# A nanobody against a Streptomyces DUF6968 protein

The nanobody covers a patch where a helix lies beside a strand and nearby loops. The target is a DUF6968 domain-containing protein from Streptomyces, possibly shown as a single domain.

Target sequence: MTGGSVVDIQLGEVIAHRDVVADRKDGSSFPVAVRLWAPRRDSDPAGDWVCPCRLDGLGESRVWMIHGIDAVQALQLAFVCLKGQLAAVAEEEGLTFTWLGESGLAPGDVLG

Starting nanobody: EVQLVESGGGLVQAGGSLRLSCVASGIGASLEFMAWYRQPPGNERDWVATIYETLAIPADSVKGRFTVSRDNAKNTLYLQMNSLEPEDTATYYCWDILRQIWGQGTLVTVSS

Computed backbone of the complex, before any changes:
Amino acid sequence: MTGGSVVDIQLGEVIAHRDVVADRKDGSSFPVAVRLWAPRRDSDPAGDWVCPCRLDGLGESRVWMIHGIDAVQALQLAFVCLKGQLAAVAEEEGLTFTWLGESGLAPGDVLG
Amino acid sequence: EVQLVESGGGLVQAGGSLRLSCVASGIGASLEFMAWYRQPPGNERDWVATIYETLAIPADSVKGRFTVSRDNAKNTLYLQMNSLEPEDTATYYCWDILRQIWGQGTLVTVSS
Repeated sequence: MTGGSVVDIQLGEVIAHRDVVADRKDGSSFPVAVRLWAPRRDSDPAGDWVCPCRLDGLGESRVWMIHGIDAVQALQLAFVCLKGQLAAVAEEEGLTFTWLGESGLAPGDVLG
Repeated sequence: EVQLVESGGGLVQAGGSLRLSCVASGIGASLEFMAWYRQPPGNERDWVATIYETLAIPADSVKGRFTVSRDNAKNTLYLQMNSLEPEDTATYYCWDILRQIWGQGTLVTVSS
């Protein structure tokens, strides 16, 4: 299992985050938070590049360690992972999102 | 639910080649964002390669030797392993990144 307690201990500072609201079909709402950490090597000095990221509010929160060929690619794929997870849960549970006062948003509207 | 089953492992001489398969089944099965990991005897799982759509990203330790590919018509992910070394001996797992589902693994033994 990638991600877990060992990674959480050494993540450092969040470099980007976004809070949105998930809206259910029954009219109830709850907060969802997206966080990313700086891409880094997963071991010193010869490790592979990873970008840690996390999605809170949609079931069990956990950190994903998203690999890439370099820091830029790891970061790009971390966004892909986060958008994909939002999309999967939104479809399964019938969610839309509210961000900056705009409702009815899809995952791509809230994460680019 | 989605299930992943790896196959194609076996005993091979150093310098040889093997192709592993990971067949996805179940409602909603998709191979859009997948990874291969391996677990050497007595060690933790190590990242081998990731595939996202047409983009394949190998770990440094297997770059140039291993190739990831996908046949969407058969819902099958492949790992072509060339120039095998004894250090490649491990149980190989496929992992669905978005659904966080692991296969049961297939053993590869590389003899010197």

Numbering runs sequentially along each chain, rather than by an antibody scheme. At the start, binder F33 (CDR1), Y52 (CDR2) and L98 (CDR3) cover target helix residues L77, V80, C81 and G84. Binder I57 (CDR2) meets target G68, I69 and Q73, Q100 (CDR3) meets target W64, and framework W47 meets target D48 and H67.

Every structure and outcome here is computed, and none is measured. Substitutions are always in the binder, and each mutant is compared with the parent sequence, the best design so far.

## 1. Y52P and P58I

With Y52P and P58I, the mutant scores far below the parent sequence. Y52 had covered target L77 and V80, while P58 grazed I69; now the model finds no reliable placement. Losing the aromatic ring or relocating a proline could each disrupt CDR2.

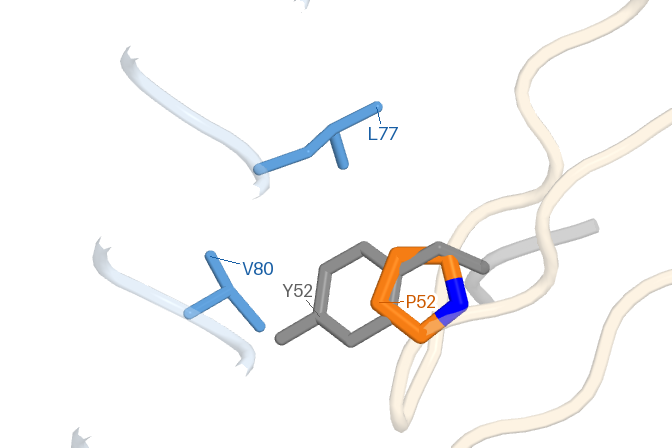
Y52P near target L77 and V80, with the old side chain gray, the new one orange and target residues blue. Only one of the repeated predictions is pictured each time, with dashes for its possible hydrogen bonds; the text goes by what most predictions agree on, which may be fewer bonds.

## 2. Q100D

Q100D is expected to help. Both side chains rest against target W64, so the contacts do not explain the gain, though a negative charge may suit nearby target R62. D100 joins the parent sequence.

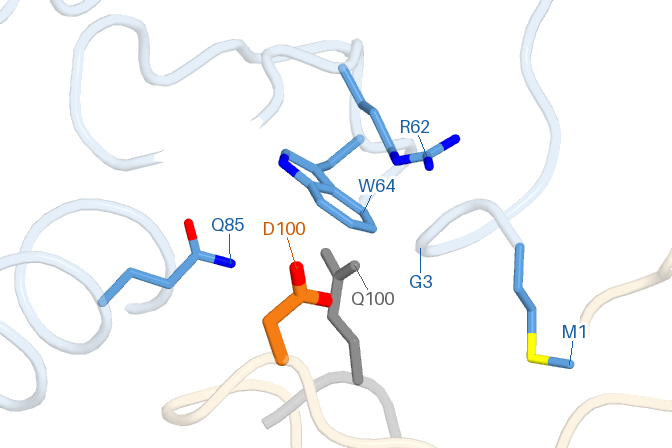
Q100D with target R62, W64 and Q85.

## 3. F33D and L98S

F33D with L98S is far inferior by the score, and the binding arrangement becomes uncertain. F33 had covered target L77, V80 and C81, and L98 touched G84. Small polar groups probably make poor partners for this nonpolar surface.

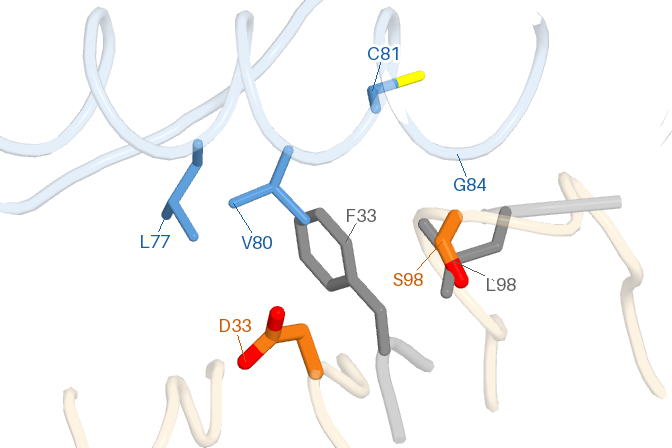
F33D and L98S with target L77, V80, C81 and G84.

## 4. A59L and D100E

After A59L and D100E, the modelled interface deteriorates sharply, leaving no trustworthy docking. In the parent, CDR2 residue A59 skims target D48 and D100 lies against W64. Both substitutions lengthen a side chain, and either might cause crowding.

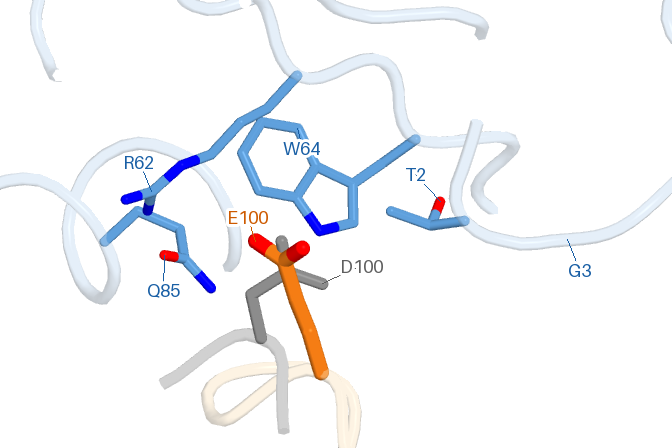
D100E with target R62, W64 and Q85.

## 5. A59Y and W95T

A59Y plus W95T is less likely to bind, by the model. Y59 reaches target D44 and hydrogen-bonds to it. In CDR3, however, W95 had covered target G3, W64 and I66, whereas T95 only brushes W64. Binder I97 and W102 gain contact with W64, perhaps too little to replace the large ring.

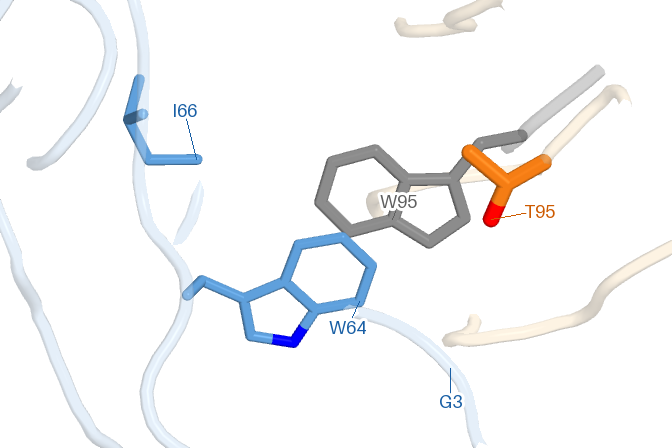
W95T with target G3, W64 and I66.

## 6. L55H and I97F

L55H with I97F is expected to hurt badly, and no dependable complex emerges. L55 in CDR2 had grazed target Q73, while I97 in CDR3 touched C81 and made a backbone hydrogen bond to Q85. Either new ring may fit poorly.

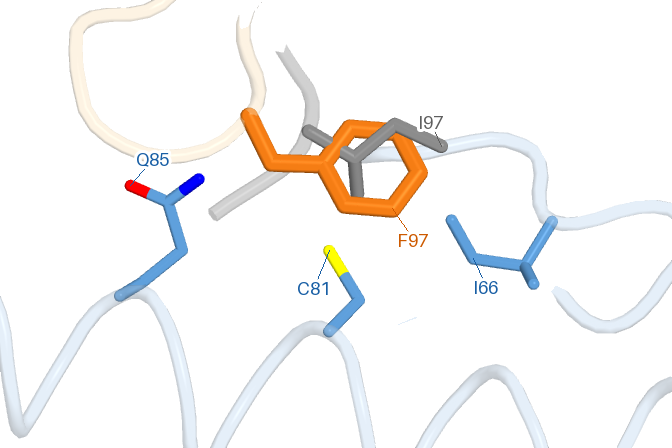
I97F with target I66, C81 and Q85.

## 7. F33W

F33W alone scores far below the parent. Tryptophan keeps target L77, V80 and C81 and adds I66, but binder I97 loses C81. The larger ring plausibly displaces its neighbours, so reaching more of the target need not mean a better fit.

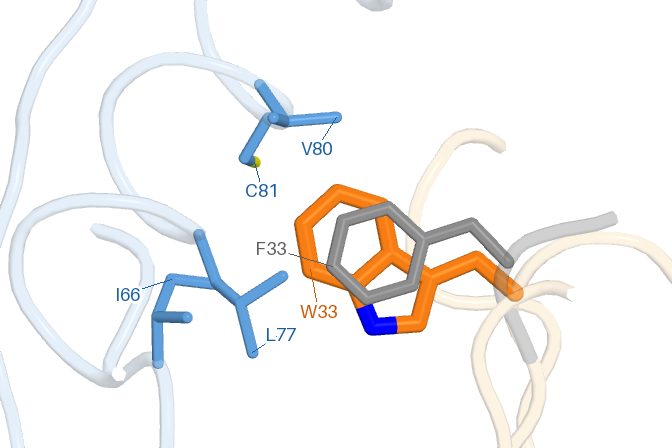
F33W with target I66, L77, V80 and C81.

## 8. I57F and L98F

With I57F and L98F, the modelled interface improves. F57 retains target G68 and I69 and extends to H67, Q73 and L77. F98 spreads from G84 onto V80 and C81. Glycine has no side chain, so G84 may offer a flat seat for a ring. Both substitutions carry forward, their separate contributions unknown.

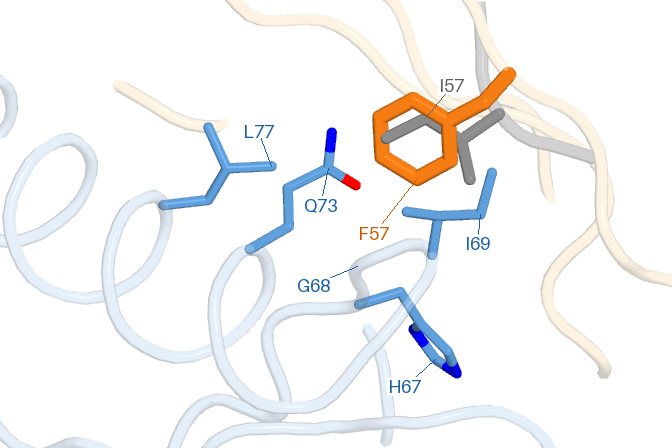
I57F with target H67, G68, I69, Q73 and L77.

## 9. F33M, F57I and I97L

The combination of F33M, F57I and I97L is superior by the score. M33 keeps target L77 and C81 but releases V80, and I57 gives up H67 and L77. L97 preserves the C81 contact and backbone bond to Q85. Binder L55 now settles against Q73 and L77, suggesting that slimmer side chains make room for it. All three enter the parent sequence.

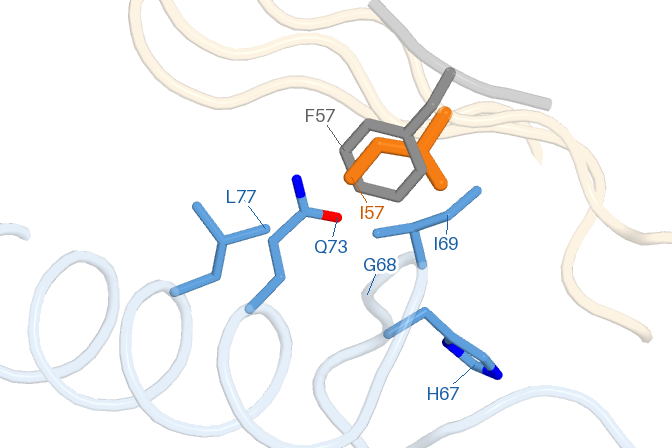
F57I with target H67, G68, I69, Q73 and L77.

## 10. L97F and F98V

L97F with F98V is much less likely to bind, by the model. F97 keeps leucine's contacts. V98 stays against target G84 and gains a backbone bond to Q85, but loses V80 and C81, while binder L55 leaves Q73 and L77. Thinner coverage of the helix may be the cost.

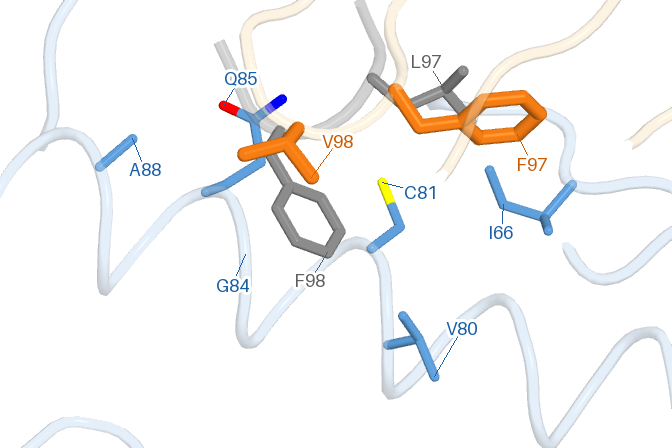
L97F and F98V with target V80, C81, G84 and Q85.

## 11. A59N

A59N is expected to hurt. Asparagine, like alanine, only skims target D48, but neighbouring binder D60 loses its backbone hydrogen bond to that residue. A larger side chain may disturb the local backbone, which would also fit the leucine and tyrosine results.

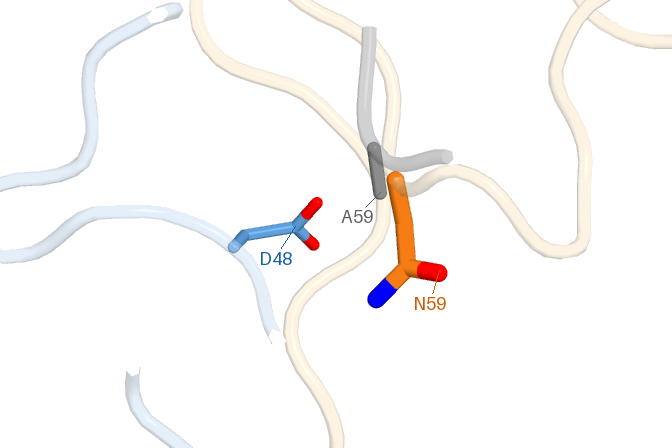
A59N beside target D48.

## 12. Y52L and I57S

Y52L and I57S together are far inferior by the score. L52 still touches target L77 and V80. S57 trades isoleucine's packing against G68, I69 and Q73 for a hydrogen bond to Q73. Binder L55 and L97 also lose helix contacts, and the new bond apparently cannot compensate.

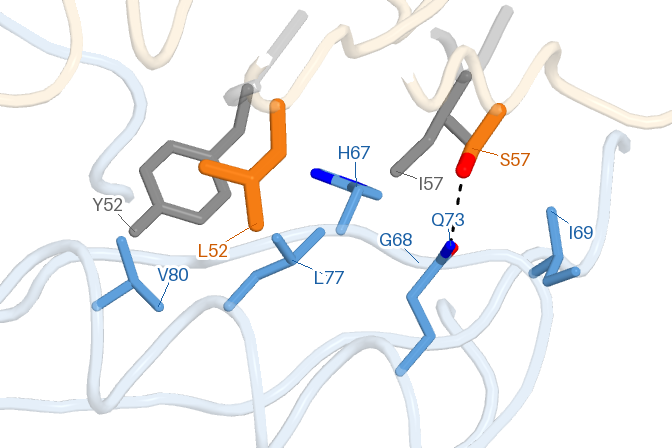
Y52L and I57S with target G68, I69, Q73, L77 and V80.

## 13. Y52F, L55Y and F98L

Under Y52F, L55Y and F98L, the modelled interface deteriorates greatly. F52 retains target L77 and V80, but Y55 loses L77 and merely grazes Q73. L98 keeps C81 while giving up V80 and G84. These conservative-looking substitutions seem to loosen the grip along the helix.

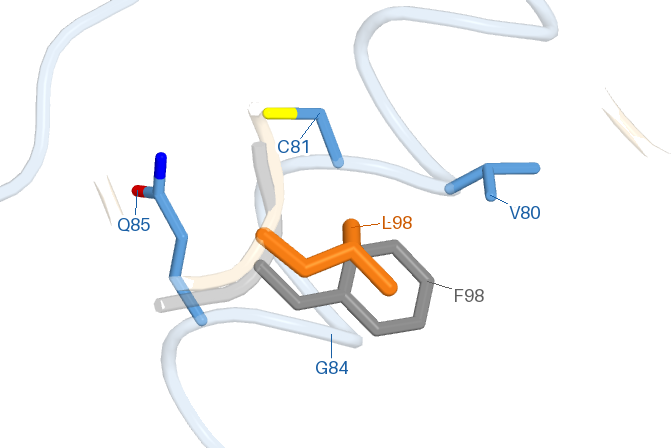
F98L with target V80, C81, G84 and Q85.

## 14. I57T, F98S and D100T

The mutant carrying I57T, F98S and D100T scores far below the parent and cannot be placed reliably. Small hydroxyl-bearing side chains replace I57 against the target's G68 region, F98 against the helix, and D100, which in this parent forms a salt bridge with target R62. Any of these losses could matter.

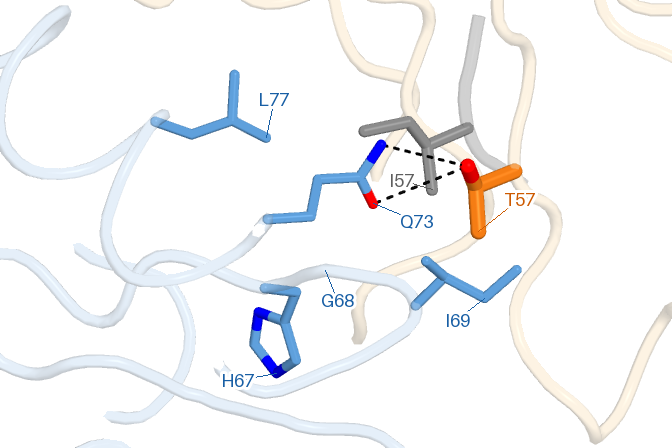
I57T with target G68, I69 and Q73.

## 15. R99K and D100W

R99K with D100W is more likely to bind, by the model. In CDR3, K99 brushes target A88 just as arginine did. W100 gives up the salt bridge but lies against R62, W64 and Q85. Its broad ring plausibly suits these flat side-chain groups, although the pair is not tested separately. Both carry forward.

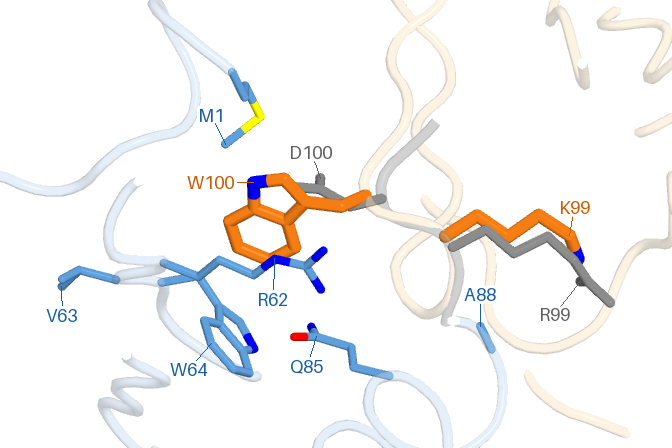
R99K and D100W with target R62, W64, Q85 and A88.

## 16. F98W

F98W is expected to hurt considerably. Tryptophan keeps target C81 and G84 and hydrogen-bonds to the V80 backbone. However, binder L97 switches its backbone bond from Q85 to W64, and W100 loses Q85. The extra bulk appears to shift CDR3.

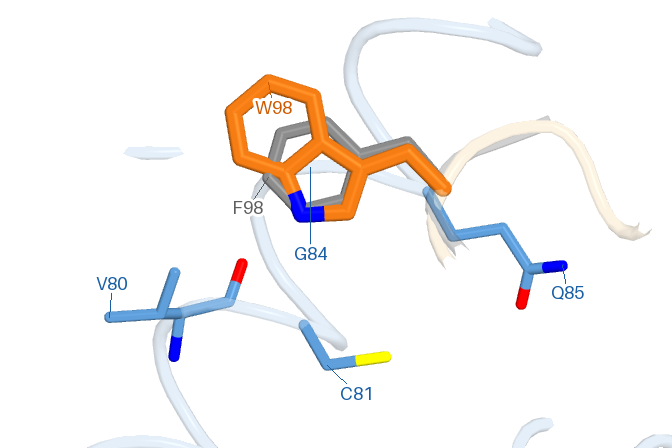
F98W with target V80, C81, G84 and Q85.

## 17. M33F and W100Q

M33F with W100Q, restoring two starting residues, is inferior by the score. F33 adds target L77 to the V80 and C81 that methionine touches in this parent. Q100 keeps W64 and Q85 but loses R62. That loss may outweigh the added helix contact, though either substitution could be responsible.

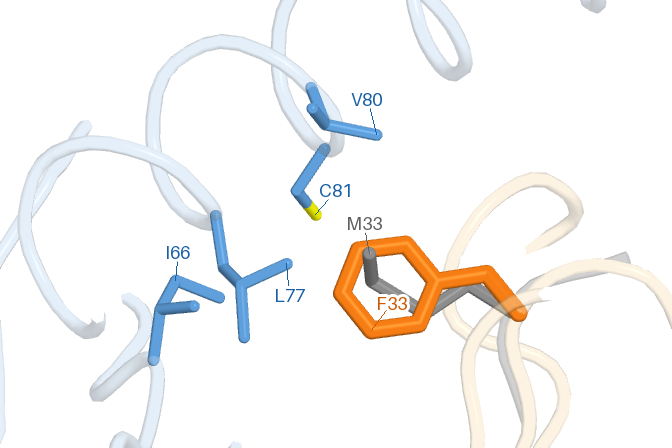
M33F with target L77, V80 and C81.

## What this target wants from a binder

The best design is mutant 15, which scores far above the start and has a confidently modelled interface. It carries F33M, I97L, L98F, R99K and Q100W.

Final nanobody: EVQLVESGGGLVQAGGSLRLSCVASGIGASLEMMAWYRQPPGNERDWVATIYETLAIPADSVKGRFTVSRDNAKNTLYLQMNSLEPEDTATYYCWDLFKWIWGQGTLVTVSS

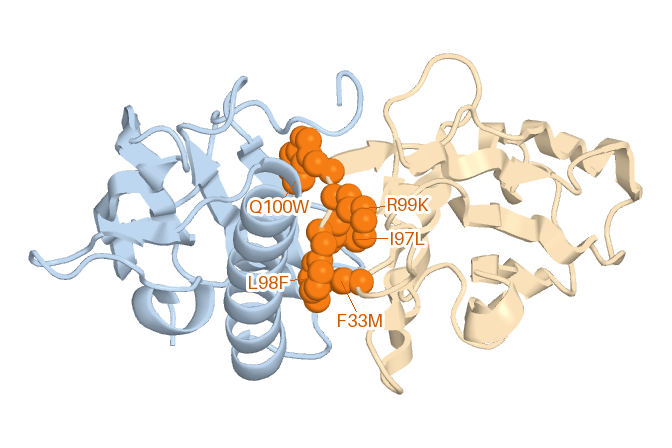
The final complex, with the target pale blue, the binder pale orange and side chains that differ from the start as orange spheres.

The predictions favor closely fitted, largely nonpolar coverage of the target helix. Binder M33, Y52 and F98 cover target V80, with M33 and F98 also reaching C81 and F98 lying over G84. Aliphatic L55 meets target Q73 and L77, I57 meets G68, and L97 touches C81 while its backbone bonds to Q85.

On the target strand, they favor broad aromatic side chains: binder W95 against W64, and W100 across R62, W64 and the helix's Q85. Aspartate at 100 is also preferred to glutamine. Near target D48, they favor keeping binder A59 small, beside the contacts made by W47 and the D60 backbone.

The clearest things to avoid, each tested alone, are tryptophan at binder position 33 or 98 and asparagine at 59. Small polar residues at 33, 57, 95 or 98, phenylalanine at 97 and replacements of Y52 or L55 also fare poorly, though only in combinations. Overall, the model favors side chains that fill their site without displacing their neighbours.